Scientist: The target is a VapC family toxin from an alphaproteobacterial type II toxin-antitoxin system: MMKAPLKGYLLDTVVLVWFINDDPKLSPTVARLIQNTDARVWVSAASAYELSFKYAKGLLPEAEPLVERFKQVKFVYQFEELAISTRAARLAATFERDNTTADPLRNMIAAQAMTEGLVLITVDDCEDLLGLEYLMVGQ

The starting design is a 91-residue minibinder: MTREEKIQEALRELKLVVINVPLDHLKKAVKKVKKYLRELRQELADIKSGAVPEGELSIEELEELIAVTEAQLEYMKREYERRKREAERRQ

The two are predicted to dock like this:
Amino acid sequence: MMKAPLKGYLLDTVVLVWFINDDPKLSPTVARLIQNTDARVWVSAASAYELSFKYAKGLLPEAEPLVERFKQVKFVYQFEELAISTRAARLAATFERDNTTADPLRNMIAAQAMTEGLVLITVDDCEDLLGLEYLMVGQ
Amino acid sequence: MTREEKIQEALRELKLVVINVPLDHLKKAVKKVKKYLRELRQELADIKSGAVPEGELSIEELEELIAVTEAQLEYMKREYERRKREAERRQ
């Protein structure tokens, strides 16, 4: 089926960074999907927080366009911003995805996709999250 | 700030992002911004006809946004055509 998802795609933070920087770790098939879709493409407030935090600490210099020029990046690519609802935040807190490492921002983004009915494009294997539609990319 | 000053500031900031946008991405971006502009123009027409009330932006603010967006789109189209011609000469 070539029909775009009804409510659109949500990009996780890593996919967003790879797409903006034209990083080959994002497969050409998925990059073309993001570039060419008529569906809405969403960027989470959780990603905005994560990128700003890591960039300020010098941990992710390639985030500069997303931190310093987000309005222009959003305009060029016509991305939409996704606020974190209390429903998504409460759902994210229930996830038991990895007993050895917890990443509350990744859980938040997955919960946003679930509560908003978006297809998540992510580097994570989300098989344990029943009801989440996702495309696993990268690595 | 005048409308022209707002346009020039928006173009300056846009150029900083567009310079790094790959040609194929820029082609699609032009199409997406054209669609956004059509949507803005339709919103303005609906408000002026009385079909819908003003939203978050007044009529004047929406007209200004349309003018800025038109300038941004024109710049992106010229930049795409410039880069396309440059790539063709190298073939």

Where do they meet?

Colleague: Mainly on target helices bearing Phe19, Gln35, Arg69, Gln72, Val73, Phe75, Val76 and Tyr77, bordered by loop residues Asp22, Asn36, Asp38 and Gln78. Three binder helices and a loop reach this surface. All structures and outcomes here are computed, with no experiments behind them.

Scientist: What does Thr69→Val do in the binder's third helix?

Colleague: Predicted affinity is essentially unchanged. Both similarly sized side chains rest against target Phe75, so the hydroxyl seems dispensable. The starting design remains the baseline.

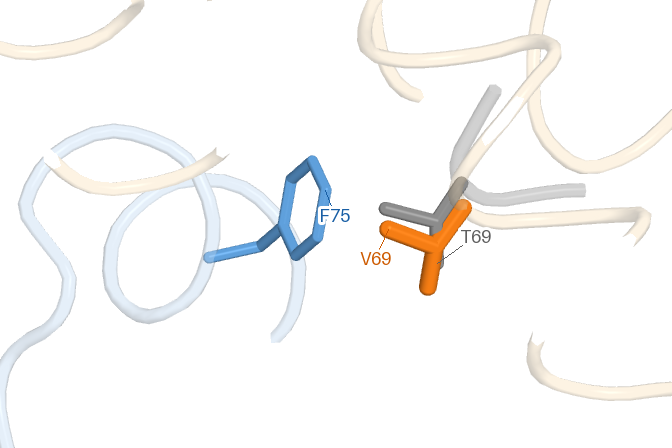
Thr69→Val beside target Phe75, with the old side chain gray, the new one orange and target residues blue. The close-ups each come from a single predicted structure, whose polar contacts are dashed; a bond that most other predictions lack is treated as absent in the text.

Scientist: And Leu16→Lys + Ala29→Gly, in the first and second helices?

Colleague: Predicted affinity rises, and this mutant becomes the baseline. Lysine lies against target Arg69, as leucine does. Glycine almost loses alanine's contact with target Val76, while binder Val21 and Met76 now reach that residue. Removing a methyl may allow a closer fit, but neither replacement can be credited separately.

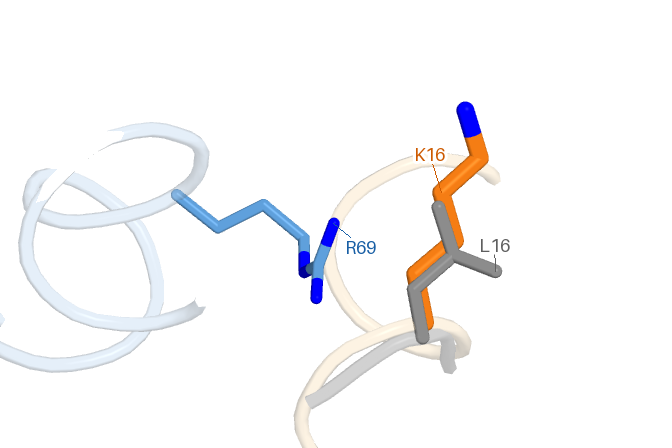
Leu16→Lys beside target Arg69.

Scientist: What about Val21→Tyr + Gly29→Ile?

Colleague: The modelled interface deteriorates sharply, with no reliable binding arrangement. In the baseline, loop residue Val21 touches target Val76 and Gly29 just grazes it. Enlarging both could crowd that spot.

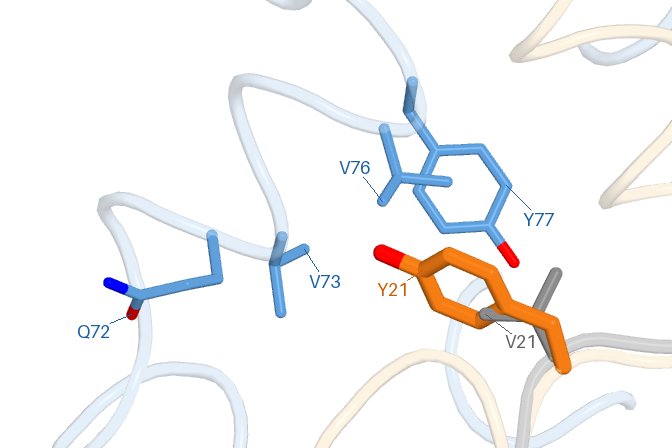
Val21→Tyr overlaid on the earlier pose, near target Gln72, Val73, Val76 and Tyr77.

Scientist: How does Glu13→Leu + Tyr36→His fare?

Colleague: It brings a large predicted loss, and the binder's placement becomes uncertain. Glu13, in the first helix, normally meets target Gln72, while Tyr36, in the second, meets target Phe75 and Gln78. Either replacement could be responsible.

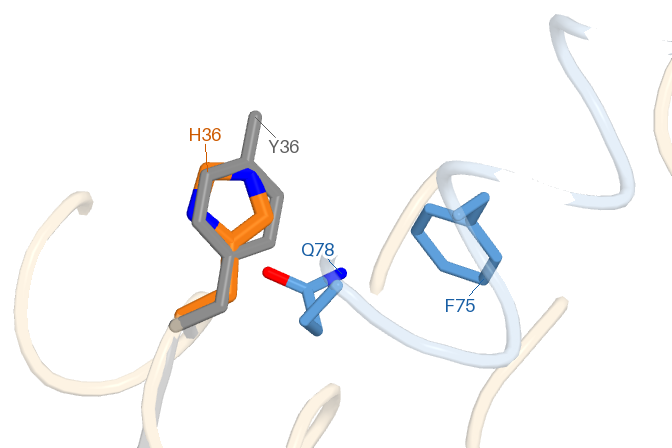
Tyr36→His overlaid on the earlier pose, near target Phe75 and Gln78.

Scientist: Suppose we take Leu14→Met + Val33→Ile.

Colleague: Predicted affinity falls steeply. In the first helix, methionine keeps leucine's contact with target Phe75 and adds Val76. In the second, isoleucine still meets target Phe75 and Gln78. However, binder Val21 shifts from target Val76 to Tyr77, binder His25 swaps its hydrogen bond from target Tyr77 to Gln35, and binder Tyr36 leaves target Gln78. The reshaped hydrophobic patch may seat the binder differently.

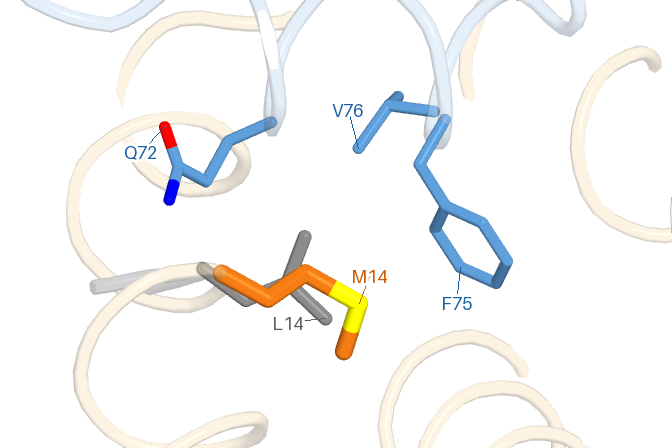
Leu14→Met near target Gln72, Phe75 and Val76.

Scientist: What happens with Glu13→Gln alone?

Colleague: Predicted affinity decreases greatly, and no dependable pose emerges. Glutamine keeps glutamate's shape but removes its charge, suggesting that charge matters, perhaps through attraction to nearby target Arg69. The baseline contact with target Gln72 doesn't itself explain this.

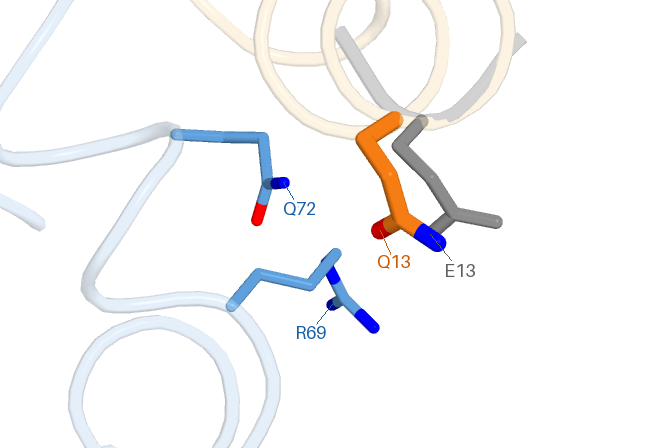
Glu13→Gln overlaid on the earlier pose, near target Arg69 and Gln72.

Scientist: And Val33→Ile + Tyr36→Phe?

Colleague: This mutant is expected to be a much weaker binder. Isoleucine retains target Phe75 and Gln78, whereas phenylalanine keeps only Gln78 of tyrosine's two partners. Both mutants carrying Ile33 suffer, hinting that its extra carbon fits poorly, though each has another replacement.

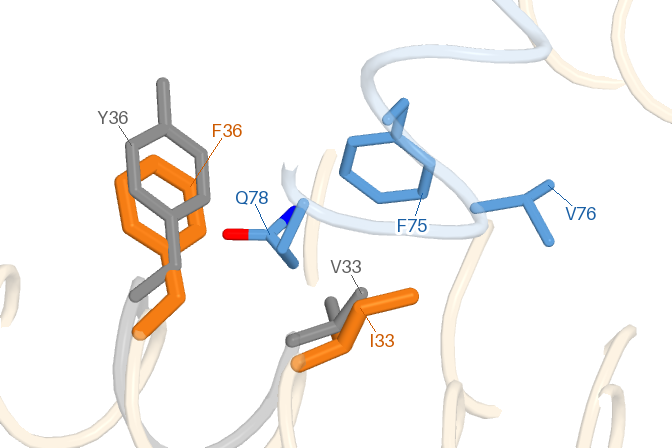
Val33→Ile + Tyr36→Phe near target Phe75, Val76 and Gln78.

Scientist: Where does Lys32→Tyr + Thr69→Met lead?

Colleague: To a large predicted loss, without a trustworthy docking position. Lys32, in the second helix, ordinarily lies against target Gln78, and Thr69 against target Phe75. A rigid ring replacing a flexible cation, or a longer side chain at binder position 69, could disrupt that fit.

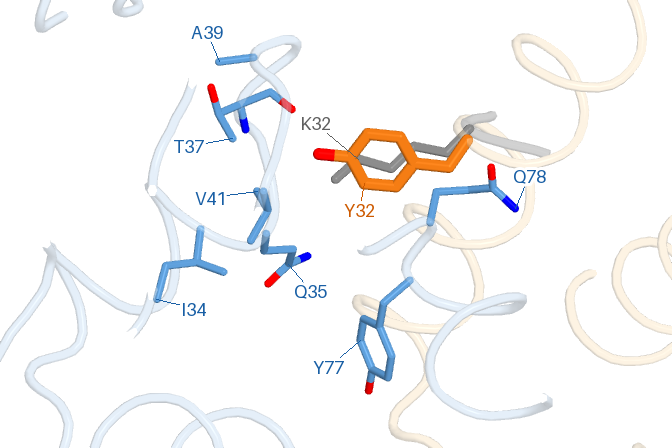
Lys32→Tyr overlaid on the earlier pose, near target Ile34, Gln35, Thr37, Tyr77 and Gln78.

Scientist: What of Val17→Asp + Gly29→Leu?

Colleague: Predicted affinity drops dramatically, leaving the pose unresolved. Val17, in the first helix, nestles among target Arg69, Gln72 and Val73, where burying a charge could be costly. Leucine also adds bulk beside target Val76, so there are two plausible causes.

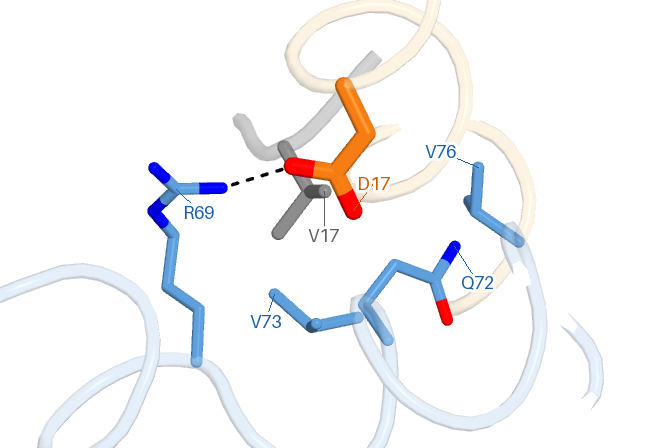
Val17→Asp near target Arg69, Gln72, Val73 and Val76.

Scientist: How about Lys28→Phe, in the second helix?

Colleague: The modelled interface improves, making this the baseline. Phenylalanine still contacts target Gln35 and Asn36, but gives up lysine's salt bridge to Asp38 and hydrogen bond to the Asn36 backbone. Those bonds are evidently dispensable, perhaps because they barely repay the cost of shedding water.

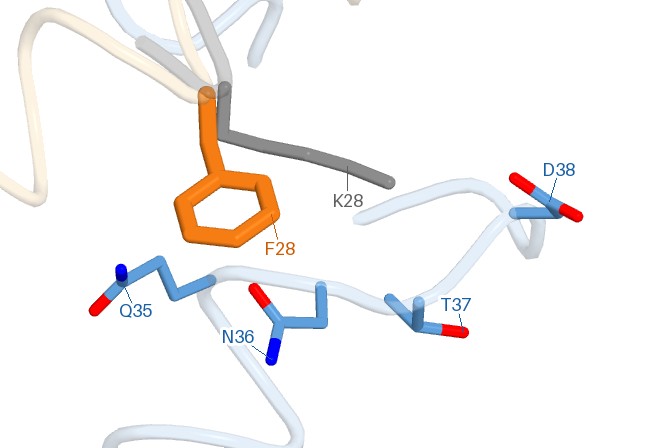
Lys28→Phe near target Gln35, Asn36, Thr37 and Asp38.

Scientist: Does Glu54→Pro change anything?

Colleague: Predicted affinity holds about level. Neither residue makes a lasting target contact from this binder loop, which apparently tolerates proline's rigidity. The baseline keeps glutamate.

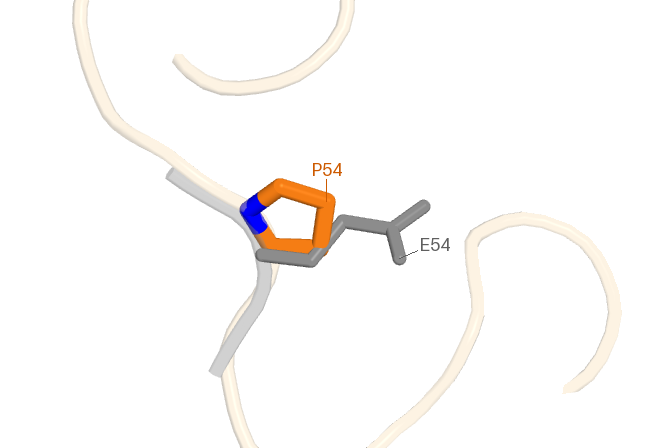
Glu54→Pro, with no target residue close enough to draw.

Scientist: And Gly29→Lys by itself?

Colleague: The modelled interface deteriorates severely, with no convincing placement. Glycine only skims target Val76, yet that needn't mean there is room to spare. Together with the isoleucine and leucine mutants, this suggests that large side chains obstruct the second helix's approach.

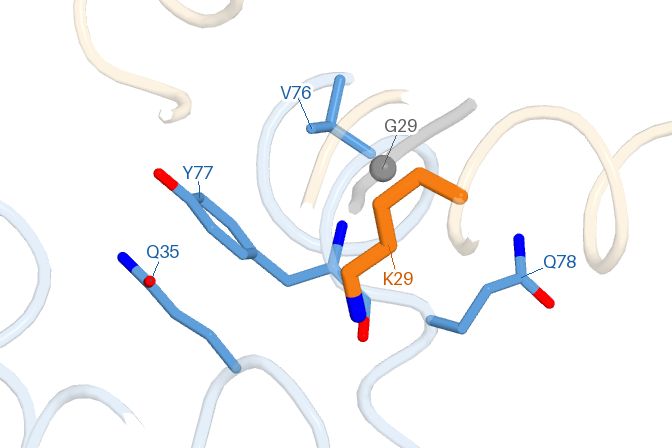
Gly29→Lys near target Gln35, Val76, Tyr77 and Gln78.

Scientist: What does Tyr36→His do alone?

Colleague: Predicted affinity hardly moves, and the baseline stays. Histidine keeps target Gln78 but loses Phe75, so that ring contact seems optional. This points toward Glu13→Leu as the trouble in the earlier pairing, although the baseline has since changed.

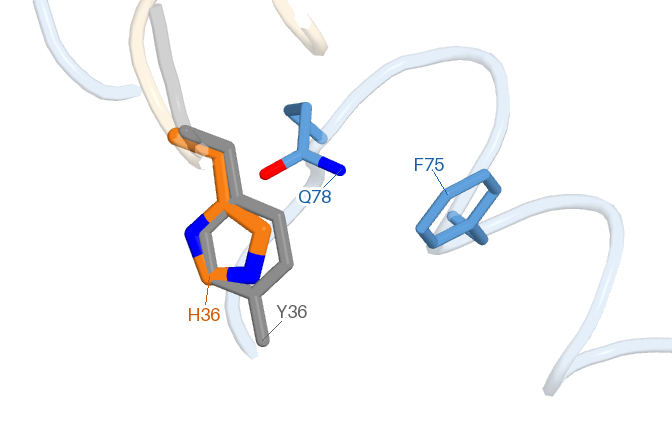
Tyr36→His near target Phe75 and Gln78.

Scientist: Consider Gln72→Tyr in the binder's third helix.

Colleague: Predicted affinity decreases. Tyrosine touches target Phe75 as glutamine does, but binder Leu14 moves from Phe75 to the target's Gln72. Target Gln35 also exchanges a backbone hydrogen bond involving binder Asp24 for a bond with binder His25. The ring may displace useful hydrophobic packing.

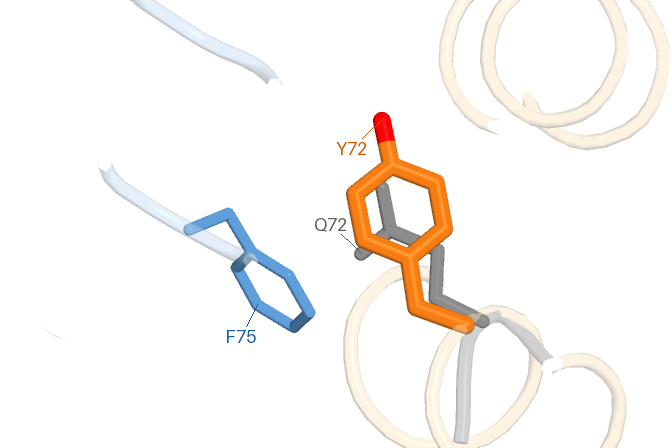
Binder Gln72→Tyr beside target Phe75.

Scientist: What comes of Pro22→Gln + Phe28→Leu?

Colleague: A large predicted loss. Glutamine nearly abandons proline's contact with target Asp22, and leucine keeps target Gln35 but loses Asn36. Target Gln35 again switches its hydrogen bond from binder Asp24 to His25. Losing proline might loosen the loop before the second helix, but the two effects aren't separable.

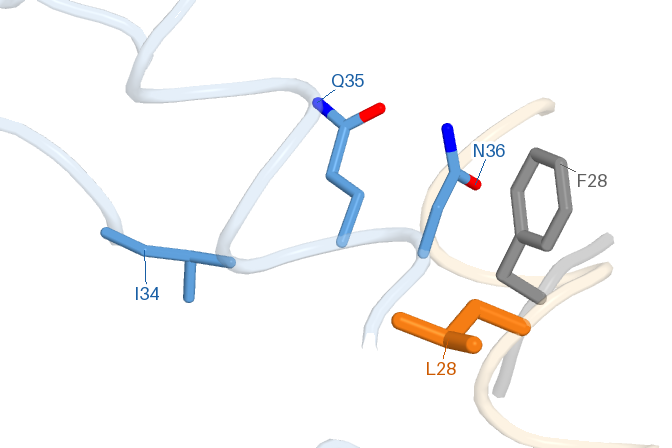
Phe28→Leu near target Ile34, Gln35 and Asn36.

Scientist: And Phe28→Ser + Tyr36→Lys?

Colleague: Predicted affinity increases, and both replacements enter the baseline. Serine loses target Asn36 but hydrogen-bonds to Gln35, while lysine keeps target Gln78 and releases Phe75. Binder Lys32 gains target Gln35 and Thr37, although binder Asp24 comes near the like-charged target Asp22. Polar side chains may suit this amide-rich edge, but neither replacement earns the credit alone.

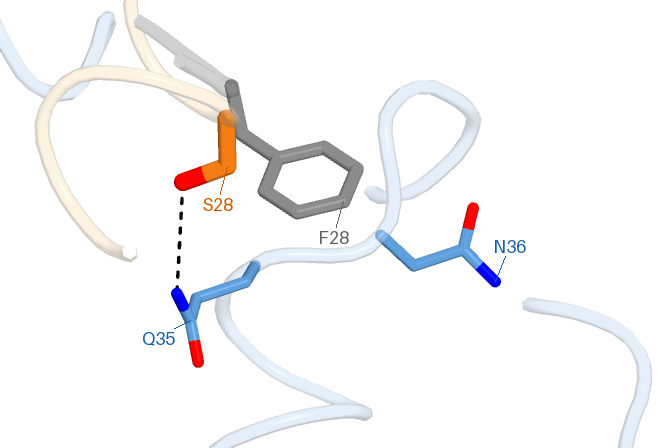
Phe28→Ser near target Gln35 and Asn36.

Scientist: What about Glu13→Gly + His25→Tyr?

Colleague: It is expected to be a far weaker binder. Glycine scarcely reaches target Gln72. In the second helix, tyrosine touches target Phe19, Gln35 and Tyr77 but lacks histidine's hydrogen bond to Tyr77. Binder Ser28 loses its bond to target Gln35, and binder Lys35 leaves target Thr37. The missing charge, glycine's weakening of the helix or the larger ring could each contribute.

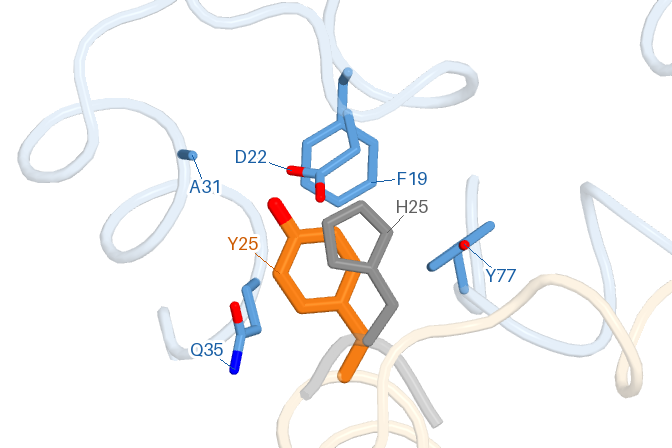
His25→Tyr near target Phe19, Asp22, Ala31, Gln35 and Tyr77.

Scientist: Which design comes out best overall?

Colleague: The one with Leu16→Lys + Lys28→Ser + Ala29→Gly + Tyr36→Lys. It has a confidently modelled interface and a large predicted gain over the start: MTREEKIQEALRELKKVVINVPLDHLKSGVKKVKKKLRELRQELADIKSGAVPEGELSIEELEELIAVTEAQLEYMKREYERRKREAERRQ

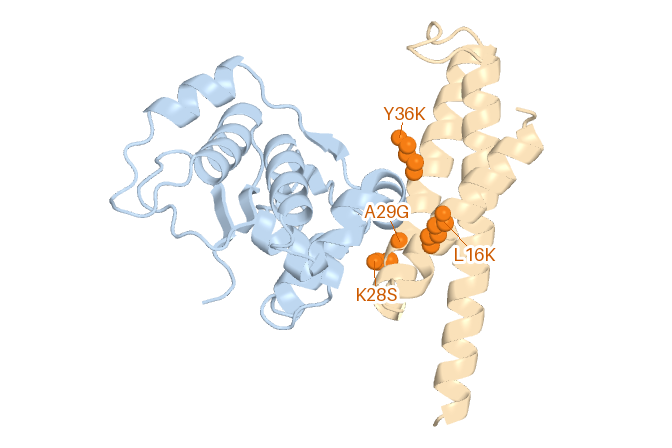
The final complex, with the target pale blue, the binder pale orange and side chains differing from the start as orange spheres.

Scientist: So what does this target want from a binder?

Colleague: The predictions favor a close, mostly hydrophobic fit around target Val73, Phe75 and Val76, supplied by binder Leu14, Val17, Val21, Val33 and Met76. Binder Thr69 and Gln72 flank that patch, with valine tolerated at 69. They also favor a negative charge at binder position 13 and a tiny residue at 29.

Binder Pro22 and His25, the latter hydrogen-bonded to target Tyr77, look worth keeping, though the evidence comes from paired replacements. Along the polar edge, binder Ser28 bonds to target Gln35, Lys32 to the target backbone at Ile34 and Asn36, and Lys35 forms a salt bridge with target Asp38. Binder positions 28 and 36 accept varied chemistry.

The predictions argue against neutralizing binder Glu13, enlarging Gly29 or putting tyrosine at binder position 72, and less directly against burying a charge at 17 or adding bulk around target Phe75 and Val76.